# Editing an antibody against a Turicibacter acetyltransferase

The target is a GNAT family acetyltransferase from Turicibacter, and the binder is an antibody Fv. Nothing here is measured in an experiment: structures and binding effects alike are computational predictions.

Target sequence: MLQVVNIKQSPIGTEKAIQYIQNVWNHQNQVSQFYDEICHLSLAGDSLNDFYVLVNDEKIIGCCGLIKNDVLKKADRYPWITSLYIDEVYRGRNYGQLLMNHVIHRAQLLGYPKVYLTTGKTDYYRRHGWRELESDLNEKTNKIYYKKLTEQR

Starting design: VH: QVQLQQSGAELAKPGASVNLSCKASGYTFDFPIDHWVKQRPGQGLEWIGYIWDSFDFTSYNQQFKDKATLTADKSSSTAYMQLSRLTYEDSSVYYCARDAFDRKISYFLMRVWGTGTTVTVSS VL: DVLMTQIPLSLPVSLGDQASISCRSSQNLVQSSGNTYLEWYLQKPGQSPKLLIYKVSNRLSGVPDRFSGSGSGTDFTLKISRVEAEDLGVYYCFQSKGLIKTFGSGTKLEIK

The predicted pose of the binder on its target:
């Protein structure tokens, strides 16, 4: 059974969900302490900073985060989709879009007018209704994209 | 270069409250974490808590949950700590310290410390 | 809360001696990712604390190589291979595994 769940409601336990996401950050050479702290904060808080896992038959196969601020971004742009990852053997099945749609819907329910992300996959996001914004990363391959959200219930 | 400027010494009576401030100046990171630390004369360091203002979040040592309240003013780069219901045991030096994220090592480093604010509680 | 215990509380030395300071936590400090956020600080008389070692064994830039950190899980050690006068003061370990951070009790390094 395929489902997207908040790490707080993971059917295999919160600890295993956190470990999965932390391993993604380590493999991606991301700012791991920043995300380790946000992950703990998400368990203690009840606000924007959420992490989700994609579960298939009690196995975590992907993750995504929706956080107020990213360590590499200006504070006046929020919320951010971060840490999008699908296990390699499950790629190419639109599972990434499933996670993305879940967190976009979450941002809509919270009343945010926009949602942001950073990616090097520019063609994909342009074709899926994302608009490019000036990059704050000083990286020639990564761009900031945003998507306007409609208040549709 | 970041510097932390702490408010001046406080003299208060038992039962009162005091407000301490910690203003950052110079270059600042976008998402700093500000810690508060207590040190009684001749004693060790006690972590009180932190405020991560960009996430509207505070964390407290259990011993200080009913003693300290941490806030921040985003526009002035100033962190605040209120100490309430003061007793003689609250007489201490109080430090603020800023965690600054270092991208080279992927780590928050409490590199910047204020010089401390002395609080004296006496009748 | 994670309790951090340091041994000894006071460590008298002669200049040039090797010094060894132990820090023990009440809980395993290893994150689910395998990271261990354990730090060492020095507070010299009349000064604010200064960070020396992060992530168990990494020296901050500018810290002399006579300082070394080691350990894992619950047991950690700071060693000073040849104590100099500038090394005197109080050493604290510090854990930041979760949202509640904890300093150790402190070890005063002083001249015999």
């Amino acid at each position: 059974m395929l489902q997207v769940v908040n790490i707080k409601q993971s059917p295999i336990g919160t600890e295993k969900a956190i470990q999965y996401i932390q391993n993604v950050w380590n493999h991606q050479n991301q700012v791991s302490q920043f995300y380790d702290e946000i992950c703990h904060l998400s368990l203690a808080g009840d606000s924007l900073n959420d992490f989700y896992v994609l579960v298939n038959d009690e196995k975590i196969i992907g993750c995504c985060g929706l956080i107020k601020n990213d360590v590499l971004k200006k504070a006046d742009r929020y919320p951010w989709i971060t840490s999008l990852y699908i296990d390699e053997v499950y790629r190419g099945r639109n599972y990434g879009q499933l996670l993305m749609n879940h967190v976009i819907h979450r941002a809509q329910l919270l009343g945010y007018p926009k949602v942001y992300l950073t990616t090097g996959k520019t063609d994909y996001y342009r074709r899926h209704g994302w608009r490019e914004l000036e990059s704050d990363l000083n990286e020639k391959t990564n761009k900031i994209y945003y998507k306007k959200l409609t208040e549709q219930r | 270069q970041v510097q932390l400027q702490q408010s001046g010494a406080e003299l208060a009576k038992p039962g009162a409250s005091v407000n301490l401030s910690c203003k950052a100046s110079g270059y600042t990171f976008d998402f700093p974490i500000d810690h508060w630390v207590k040190q009684r004369p001749g004693q060790g360091l006690e972590w009180i808590g932190y405020i991560w203002d960009s996430f509207d979040f505070t964390s407290y040592n259990q011993q200080f949950k009913d003693k300290a309240t941490l806030t921040a003013d985003k526009s002035s780069s100033t962190a605040y700590m209120q100490l309430s219901r003061l007793t003689y045991e609250d007489s201490s030096v109080y430090y603020c310290a800023r965690d600054a994220f270092d991208r080279k090592i992927s780590y928050f480093l409490m590199r910047v410390w204020g010089t401390g604010t002395t609080v004296t509680v006496s009748s | 809360d994670v309790l951090m215990t340091q041994i000894p509380l006071s460590l008298p030395v002669s200049l040039g001696d090797q010094a060894s300071i132990s820090c023990r936590s009440s809980q395993n400090l290893v994150q689910s990712s395998g990271n261990t956020y354990l730090e060492w600080y020095l507070q010299k008389p009349g000064q604010s604390p200064k960070l020396l070692i992060y992530k168990v064994s990494n020296r901050l830039s500018g810290v002399p190589d006579r300082f070394s950190g080691s350990g894992s899980g619950t047991d950690f050690t700071l060693k000073i291979s040849r104590v100099e006068a500038e090394d005197l003061g109080v050493y604290y370990c510090f854990q930041s595994k979760g949202l509640i951070k904890t300093f150790g009790s402190g070890t005063k390094l002083e001249i015999k």

Numbering runs sequentially along each chain, without an antibody scheme. The starting design sits across a target helix and neighbouring loops. Heavy-chain Trp52 and Phe108 rest against the helix around target Phe34, while heavy-chain Phe31 covers the loop around target Val71. Light-chain Tyr37 and Lys101 engage target Asp36 and Glu37.

Each mutant is made from, and compared with, the best design so far, called the template.

## Heavy-chain F31Y, light-chain K97R

Are these edits worth making? Not for binding; no real change is expected.

In CDR-H1, tyrosine keeps the ring against target Asn69, Asp70 and Val71 and adds hydrogen bonds to the loop's backbone, but loses Ala75. Light-chain Arg97, like the lysine, only grazes target His40. The template stays.

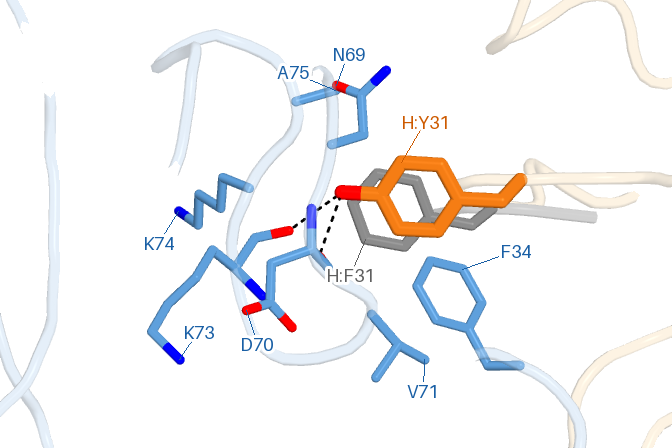
Heavy-chain F31Y near target Phe34, Val71 and Lys73, with the old side chain gray, the new one orange and target residues blue. In every panel, a dashed line is a polar contact in that particular model; some don't hold up in repeat predictions, and the text doesn't count them.

## Heavy-chain W52F and A100P, light-chain Q31I

What does this trio do to affinity? It lowers predicted affinity sharply.

The mutant cannot be placed reliably. In the template, heavy-chain Trp52 spans target Phe34, Glu37, Ile38 and Leu41, while the other two positions contribute little contact. A smaller ring may leave that broad surface poorly covered, though the edits cannot be separated.

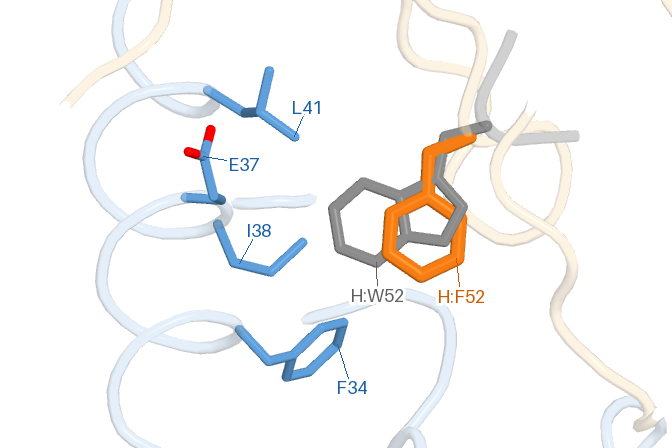
Heavy-chain W52F beside target Phe34, Glu37, Ile38 and Leu41.

## Heavy-chain F31G, S106R and F108P

Would dropping this mutant mean missing a better binder? No; predicted binding declines steeply.

No dependable binding arrangement emerges. Glycine removes the ring covering the target's Val71 loop, and arginine adds bulk near target Ser32. Proline replaces a ring lying against target Gln33 and Phe34 and has no backbone NH to donate. Any of these could hurt.

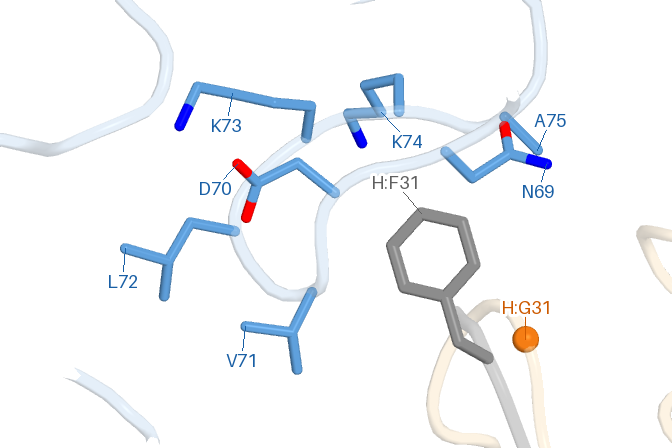
Heavy-chain F31G, laid onto the template's pose, beside the target loop from Asn69 to Ala75.

## Heavy-chain F31L and F55L

What is the verdict on two leucines? Detrimental, by prediction.

Leu31 keeps target Asn69 and Val71 but gives up Asp70, Lys73 and Ala75. In CDR-H2, Leu55 loses target Phe34 and Asn49. Both remain hydrophobic, but seem to cover less surface with nothing offered in exchange.

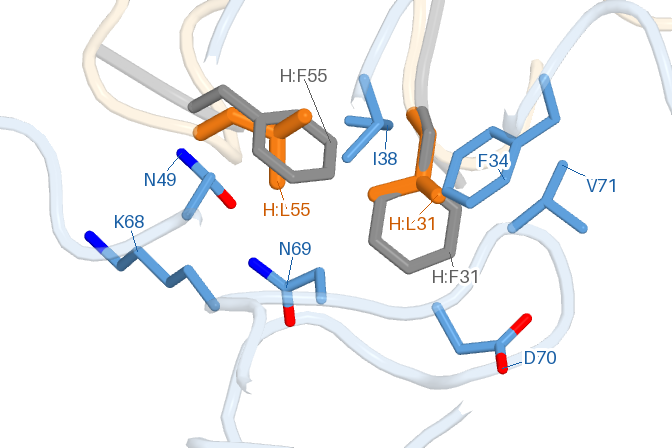
Heavy-chain F55L and F31L among target Phe34, Ile38, Asn49, Asn69 and Val71.

## Heavy-chain F55E, light-chain S32A

Briefly, how does this pair affect binding? It improves predicted binding greatly.

Where heavy-chain Phe55 simply leaned against target Asn49 and Asn69, glutamate hydrogen-bonds to both, while touching Ile38 and Leu41. These polar loop residues plausibly prefer a hydrogen-bonding partner to a ring. Light-chain Ala32 still touches target Gln19 but loses a backbone hydrogen bond there. Neither edit is tested alone, and both enter the template.

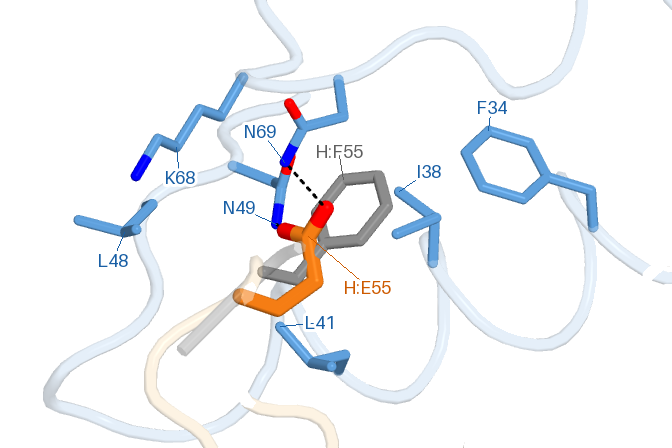
Heavy-chain F55E with target Ile38, Leu41, Asn49, Lys68 and Asn69.

## Heavy-chain Y107Q, light-chain Q31A

Where does this mutant land relative to the template? On par, in predicted binding.

Heavy-chain Gln107 touches target Gln33, as the tyrosine did. Light-chain Ala31 gives up a hydrogen bond to target His40, while light-chain Ala32 and Ser96 gain bonds to target Gln22 and Gln33. The changes may cancel, and the template stays.

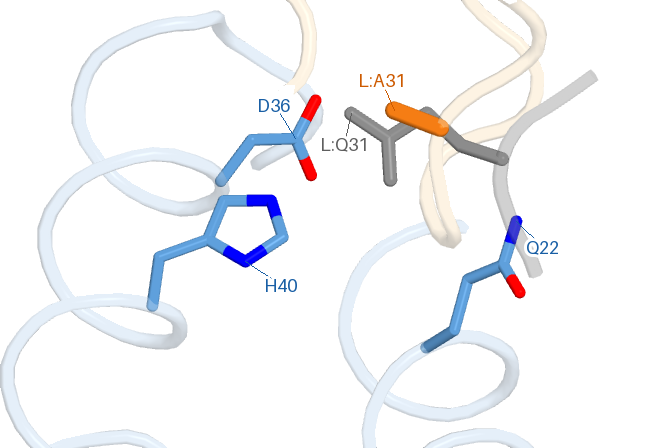
Light-chain Q31A near target Gln22, Asp36 and His40.

## Heavy-chain S54Y and F108H, light-chain Q31N

Is this combination worth having? Probably not; binding is predicted to fall a long way.

The complex has no trustworthy pose. Tyrosine may crowd heavy-chain position 54, whose backbone bonds to target Lys68 and Asn69, and histidine is a more polar neighbour for target Phe34. Light-chain Asn31 also shortens the side chain that reached target His40.

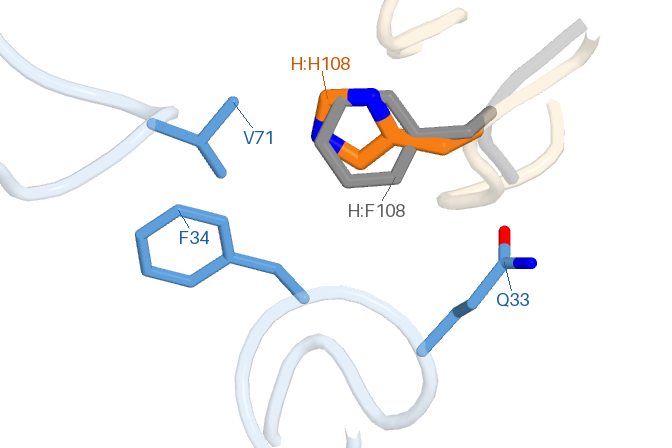
Heavy-chain F108H, laid onto the template's pose, near target Gln33, Phe34 and Val71.

## Heavy-chain I33R and T58V, light-chain Q31A

What happens to affinity here? It rises, according to the prediction.

Heavy-chain Ile33 had no steady contact, but arginine reaches target Glu37 and forms a salt bridge. Heavy-chain position 58 stays off the target. Light-chain Ala31 again gives up target His40, as neighbouring Ala32 gains backbone bonds to target Gln22 and Asn26. The new charge pair is a likely contributor, though it is not isolated. All three edits carry forward.

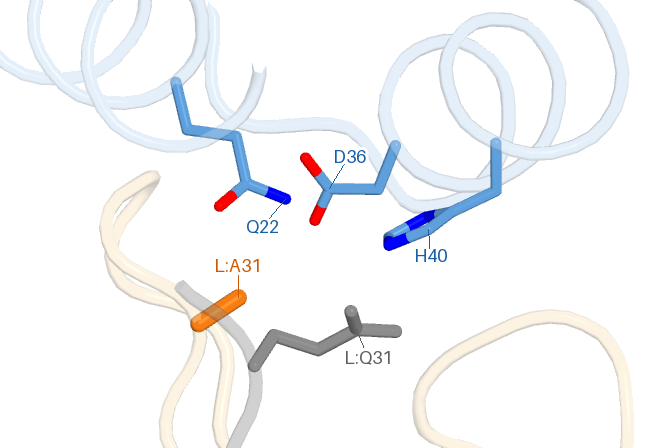
Light-chain Q31A beside target Gln22, Asp36 and His40.

## Heavy-chain A100P and Y107Q

Would skipping this pair mean missing a better binder? Yes; it is predicted to bind better.

Pro100 makes no steady contact, and Gln107 keeps target Gln33. Elsewhere, heavy-chain Trp52 gains target Val71 and heavy-chain Phe101 gains Leu72, while some contacts with target Glu37 go. Proline may stiffen CDR-H3 in a useful shape, but that is an inference, and it also appeared in the much weaker W52F mutant. Both edits join the template.

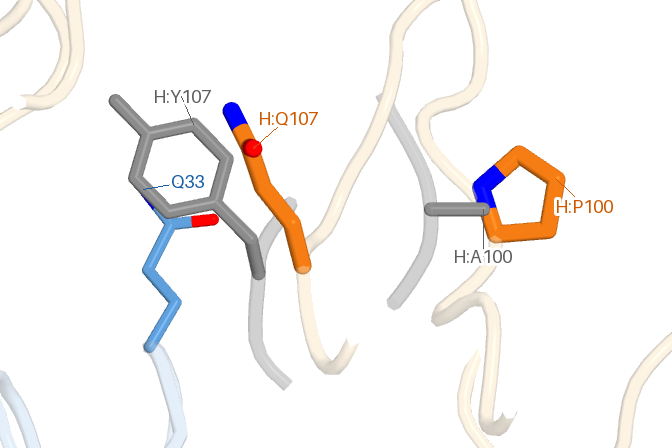
Heavy-chain Y107Q and A100P with target Gln33.

## Heavy-chain S54P and F108L

How are these two judged? Strongly detrimental to predicted binding.

The binder finds no convincing position on the target. Proline constrains the CDR-H2 backbone just where it bonds to target Asn69, and leucine removes the flat ring against target Gln33 and Phe34. Either could be responsible.

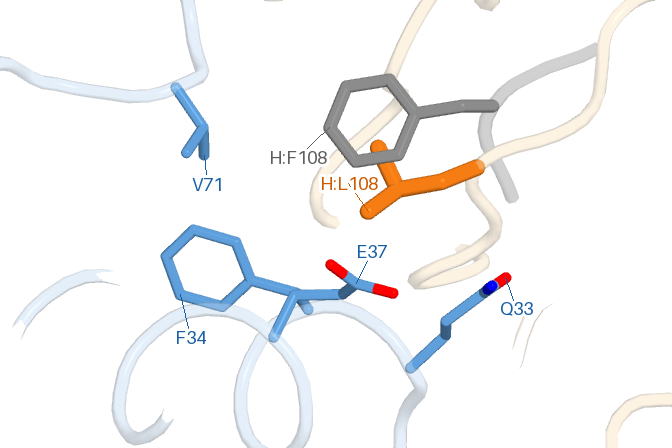
Heavy-chain F108L near target Gln33, Phe34, Glu37 and Val71.

## Heavy-chain S54N and R103F

In short, what do these do to binding? They are predicted to impair it.

Asn54 keeps the backbone bond to target Asn69 and adds one to Lys68. Phe103 touches target Val71 and Leu72 but cannot replace arginine's hydrogen bond to the Leu72 backbone, and heavy-chain Phe101 loses Leu72 as well. That polar link may help hold CDR-H3 against the loop.

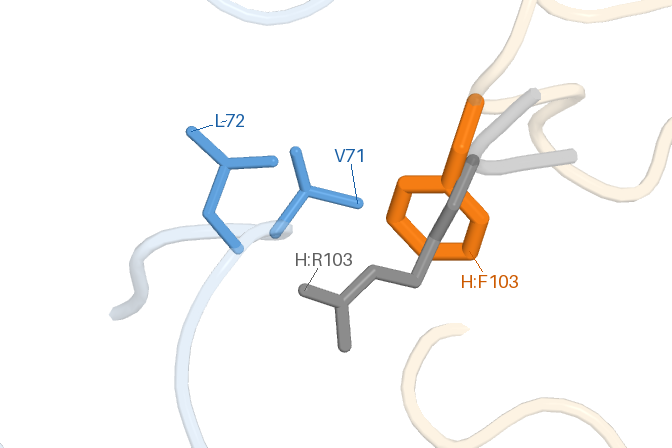
Heavy-chain R103F beside target Val71 and Leu72.

## Heavy-chain F31Y, light-chain L99Q

Where does this pair stand against the template? Far below it, in the prediction.

The pose shifts, and neither new residue holds a steady contact. Light-chain Leu99 had rested against target Glu37, His40 and Leu41. Because F31Y was tolerated earlier, losing this hydrophobic side chain is the likelier cause, although the template has changed since then.

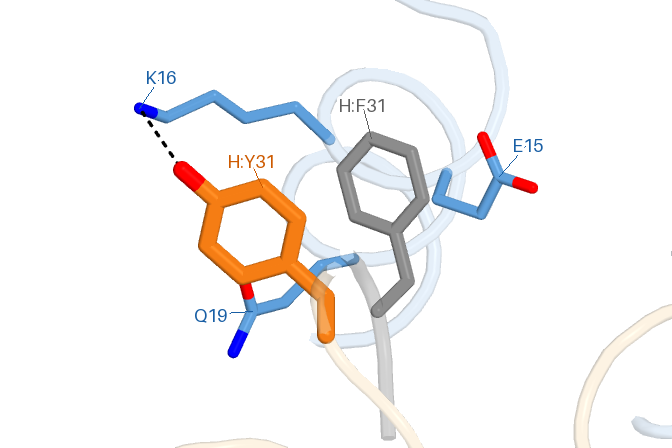
Heavy-chain F31Y, with the old binder laid onto the new pose, and target Glu15, Lys16 and Gln19.

## Heavy-chain S106N and F108R

Is this CDR-H3 pair worthwhile? Probably not; a large loss of binding is predicted.

Asn106 touches target Val31 instead of Ser32 and loses the backbone-to-backbone bond with Gln33. Arg108 keeps its backbone bond to target Gln33 but no longer lies against Gln33 or Phe34. A flexible, charged side chain seems a poor substitute for the ring.

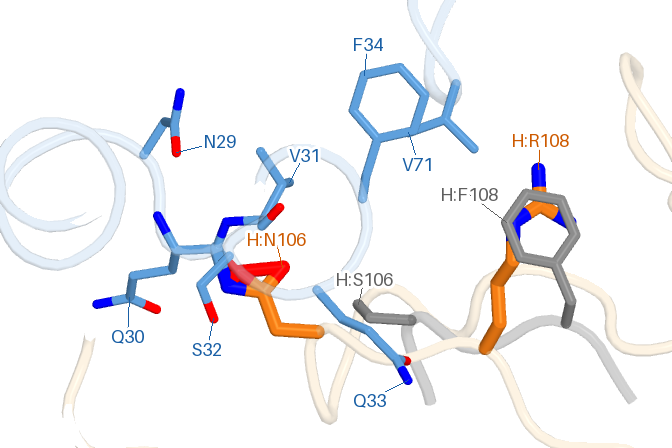
Heavy-chain S106N and F108R near target Val31, Ser32, Gln33 and Phe34.

## Heavy-chain R33M and S106D, light-chain A31L

What is the effect on affinity? It is predicted to drop.

Heavy-chain Met33 still touches target Glu37 but cannot form the salt bridge. Heavy-chain Asp106 and light-chain Leu31 keep their predecessors' contacts, while several heavy-chain contacts with target Val71 and Leu72 disappear. The result fits a role for the charge pair without proving it.

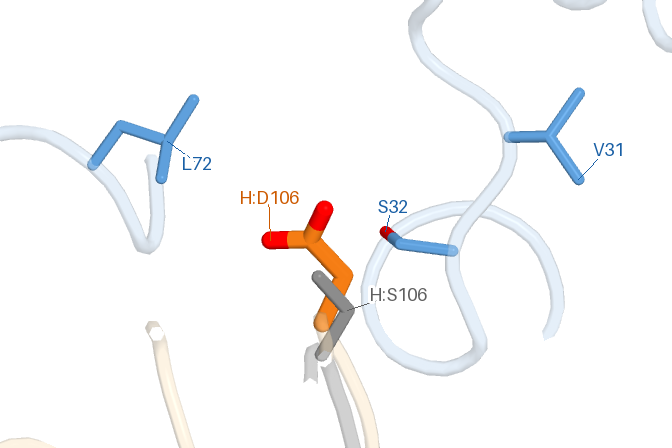
Heavy-chain S106D with target Val31, Ser32 and Leu72.

## Heavy-chain F57W and Q107N, light-chain A31Y

Would leaving this one out cost a better binder? No; it is expected to bind far more weakly.

Its placement is too uncertain to read contacts from. Larger rings may crowd heavy-chain position 57, against target Leu41 and Ala44, and light-chain position 31, against target Asp36. Heavy-chain Asn107 also has less reach toward target Gln33.

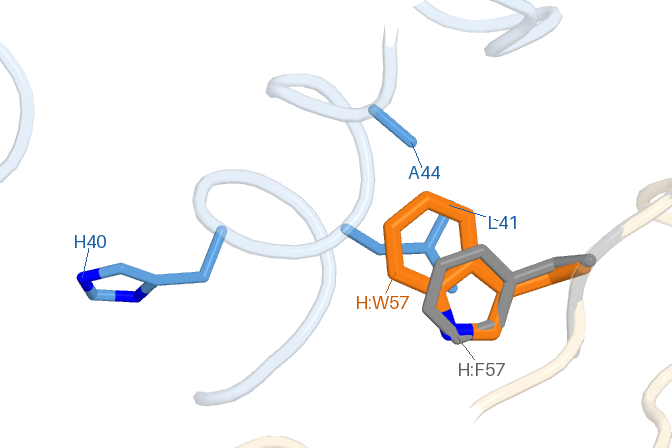
Heavy-chain F57W, laid onto the template's pose, beside target His40, Leu41 and Ala44.

## Heavy-chain R33E, E55Q and F101V

What is the verdict on this trio? Heavily detrimental, as computed.

No reliable complex forms in the model. Glu33 would face target Glu37 with a like charge, which should repel. Gln55 removes the charge from the partner of target Asn49 and Asn69, and Val101 shrinks the side chain covering target Val71 and Leu72. Their shares of the loss are unknown.

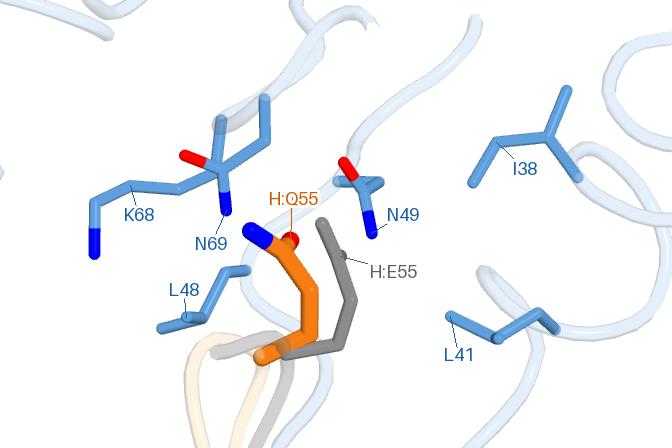
Heavy-chain E55Q, laid onto the template's pose, near target Asn49, Lys68 and Asn69.

## Heavy-chain F31Q, light-chain Y37K

Briefly, what do these mean for binding? They impair it severely, by prediction.

Heavy-chain Gln31 bonds to the backbone of target Asp70 but loses Val71 and Ala75. Light-chain Lys37 gives up tyrosine's hydrogen bonds to target Gln33 and Asp36, and forms no salt bridge with that aspartate. The pose shifts, suggesting that one or both rings help seat the binder.

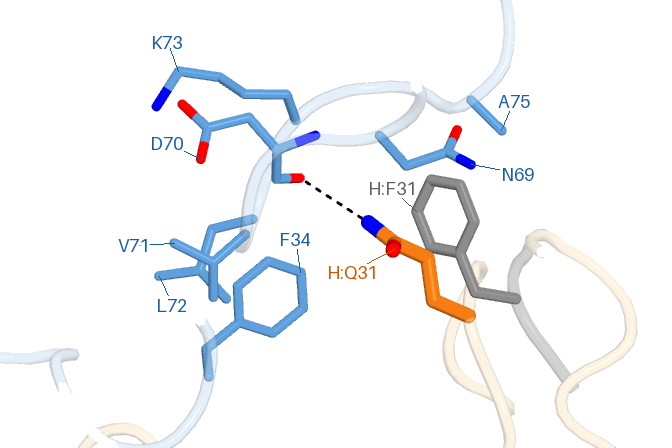
Heavy-chain F31Q near target Phe34, Asn69, Asp70, Val71 and Ala75.

## What this target wants

The best design carries heavy-chain I33R, F55E, T58V, A100P and Y107Q with light-chain Q31A and S32A. It is predicted to bind far better than the start, with a confidently modelled interface.

Final design: VH: QVQLQQSGAELAKPGASVNLSCKASGYTFDFPRDHWVKQRPGQGLEWIGYIWDSEDFVSYNQQFKDKATLTADKSSSTAYMQLSRLTYEDSSVYYCARDPFDRKISQFLMRVWGTGTTVTVSS VL: DVLMTQIPLSLPVSLGDQASISCRSSQNLVAASGNTYLEWYLQKPGQSPKLLIYKVSNRLSGVPDRFSGSGSGTDFTLKISRVEAEDLGVYYCFQSKGLIKTFGSGTKLEIK

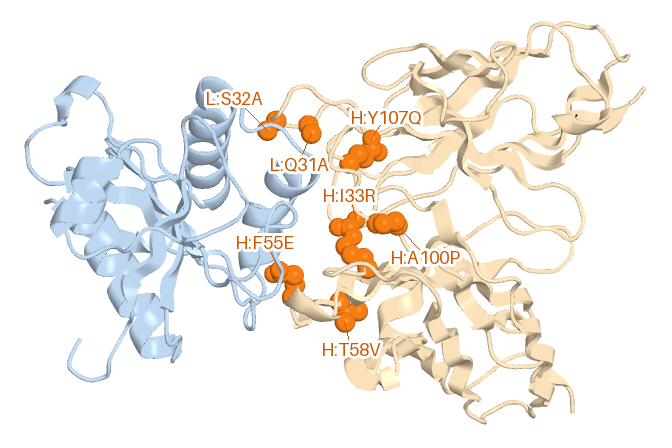
The final complex, with the target pale blue, the binder pale orange and side chains that differ from the start as orange spheres.

The predictions favor aromatic cover for the target's Phe34, Leu41, Val71 and Leu72, supplied by heavy-chain Phe31, Trp52, Phe57, Phe101 and Phe108. Light-chain Leu99 adds a hydrophobic contact beside target His40 and Leu41.

Around these, they favor matched polar partners. Heavy-chain Arg33 and light-chain Lys101 pair with target Glu37, and heavy-chain Glu55 bonds to target Asn49 and Asn69. Heavy-chain Arg103 holds the backbone of target Leu72, while light-chain Tyr37 bonds to target Gln33 and Asp36. Serines at heavy-chain 54 and 106 suit the close backbone contacts there.

Because the edits come in groups, the warnings are inferences too. The predictions argue against shrinking the central rings, making light-chain Leu99 polar, or removing the positive charge opposite target Glu37. Heavy-chain Phe108 deserves particular care, since every mutant replacing it is predicted to bind far worse.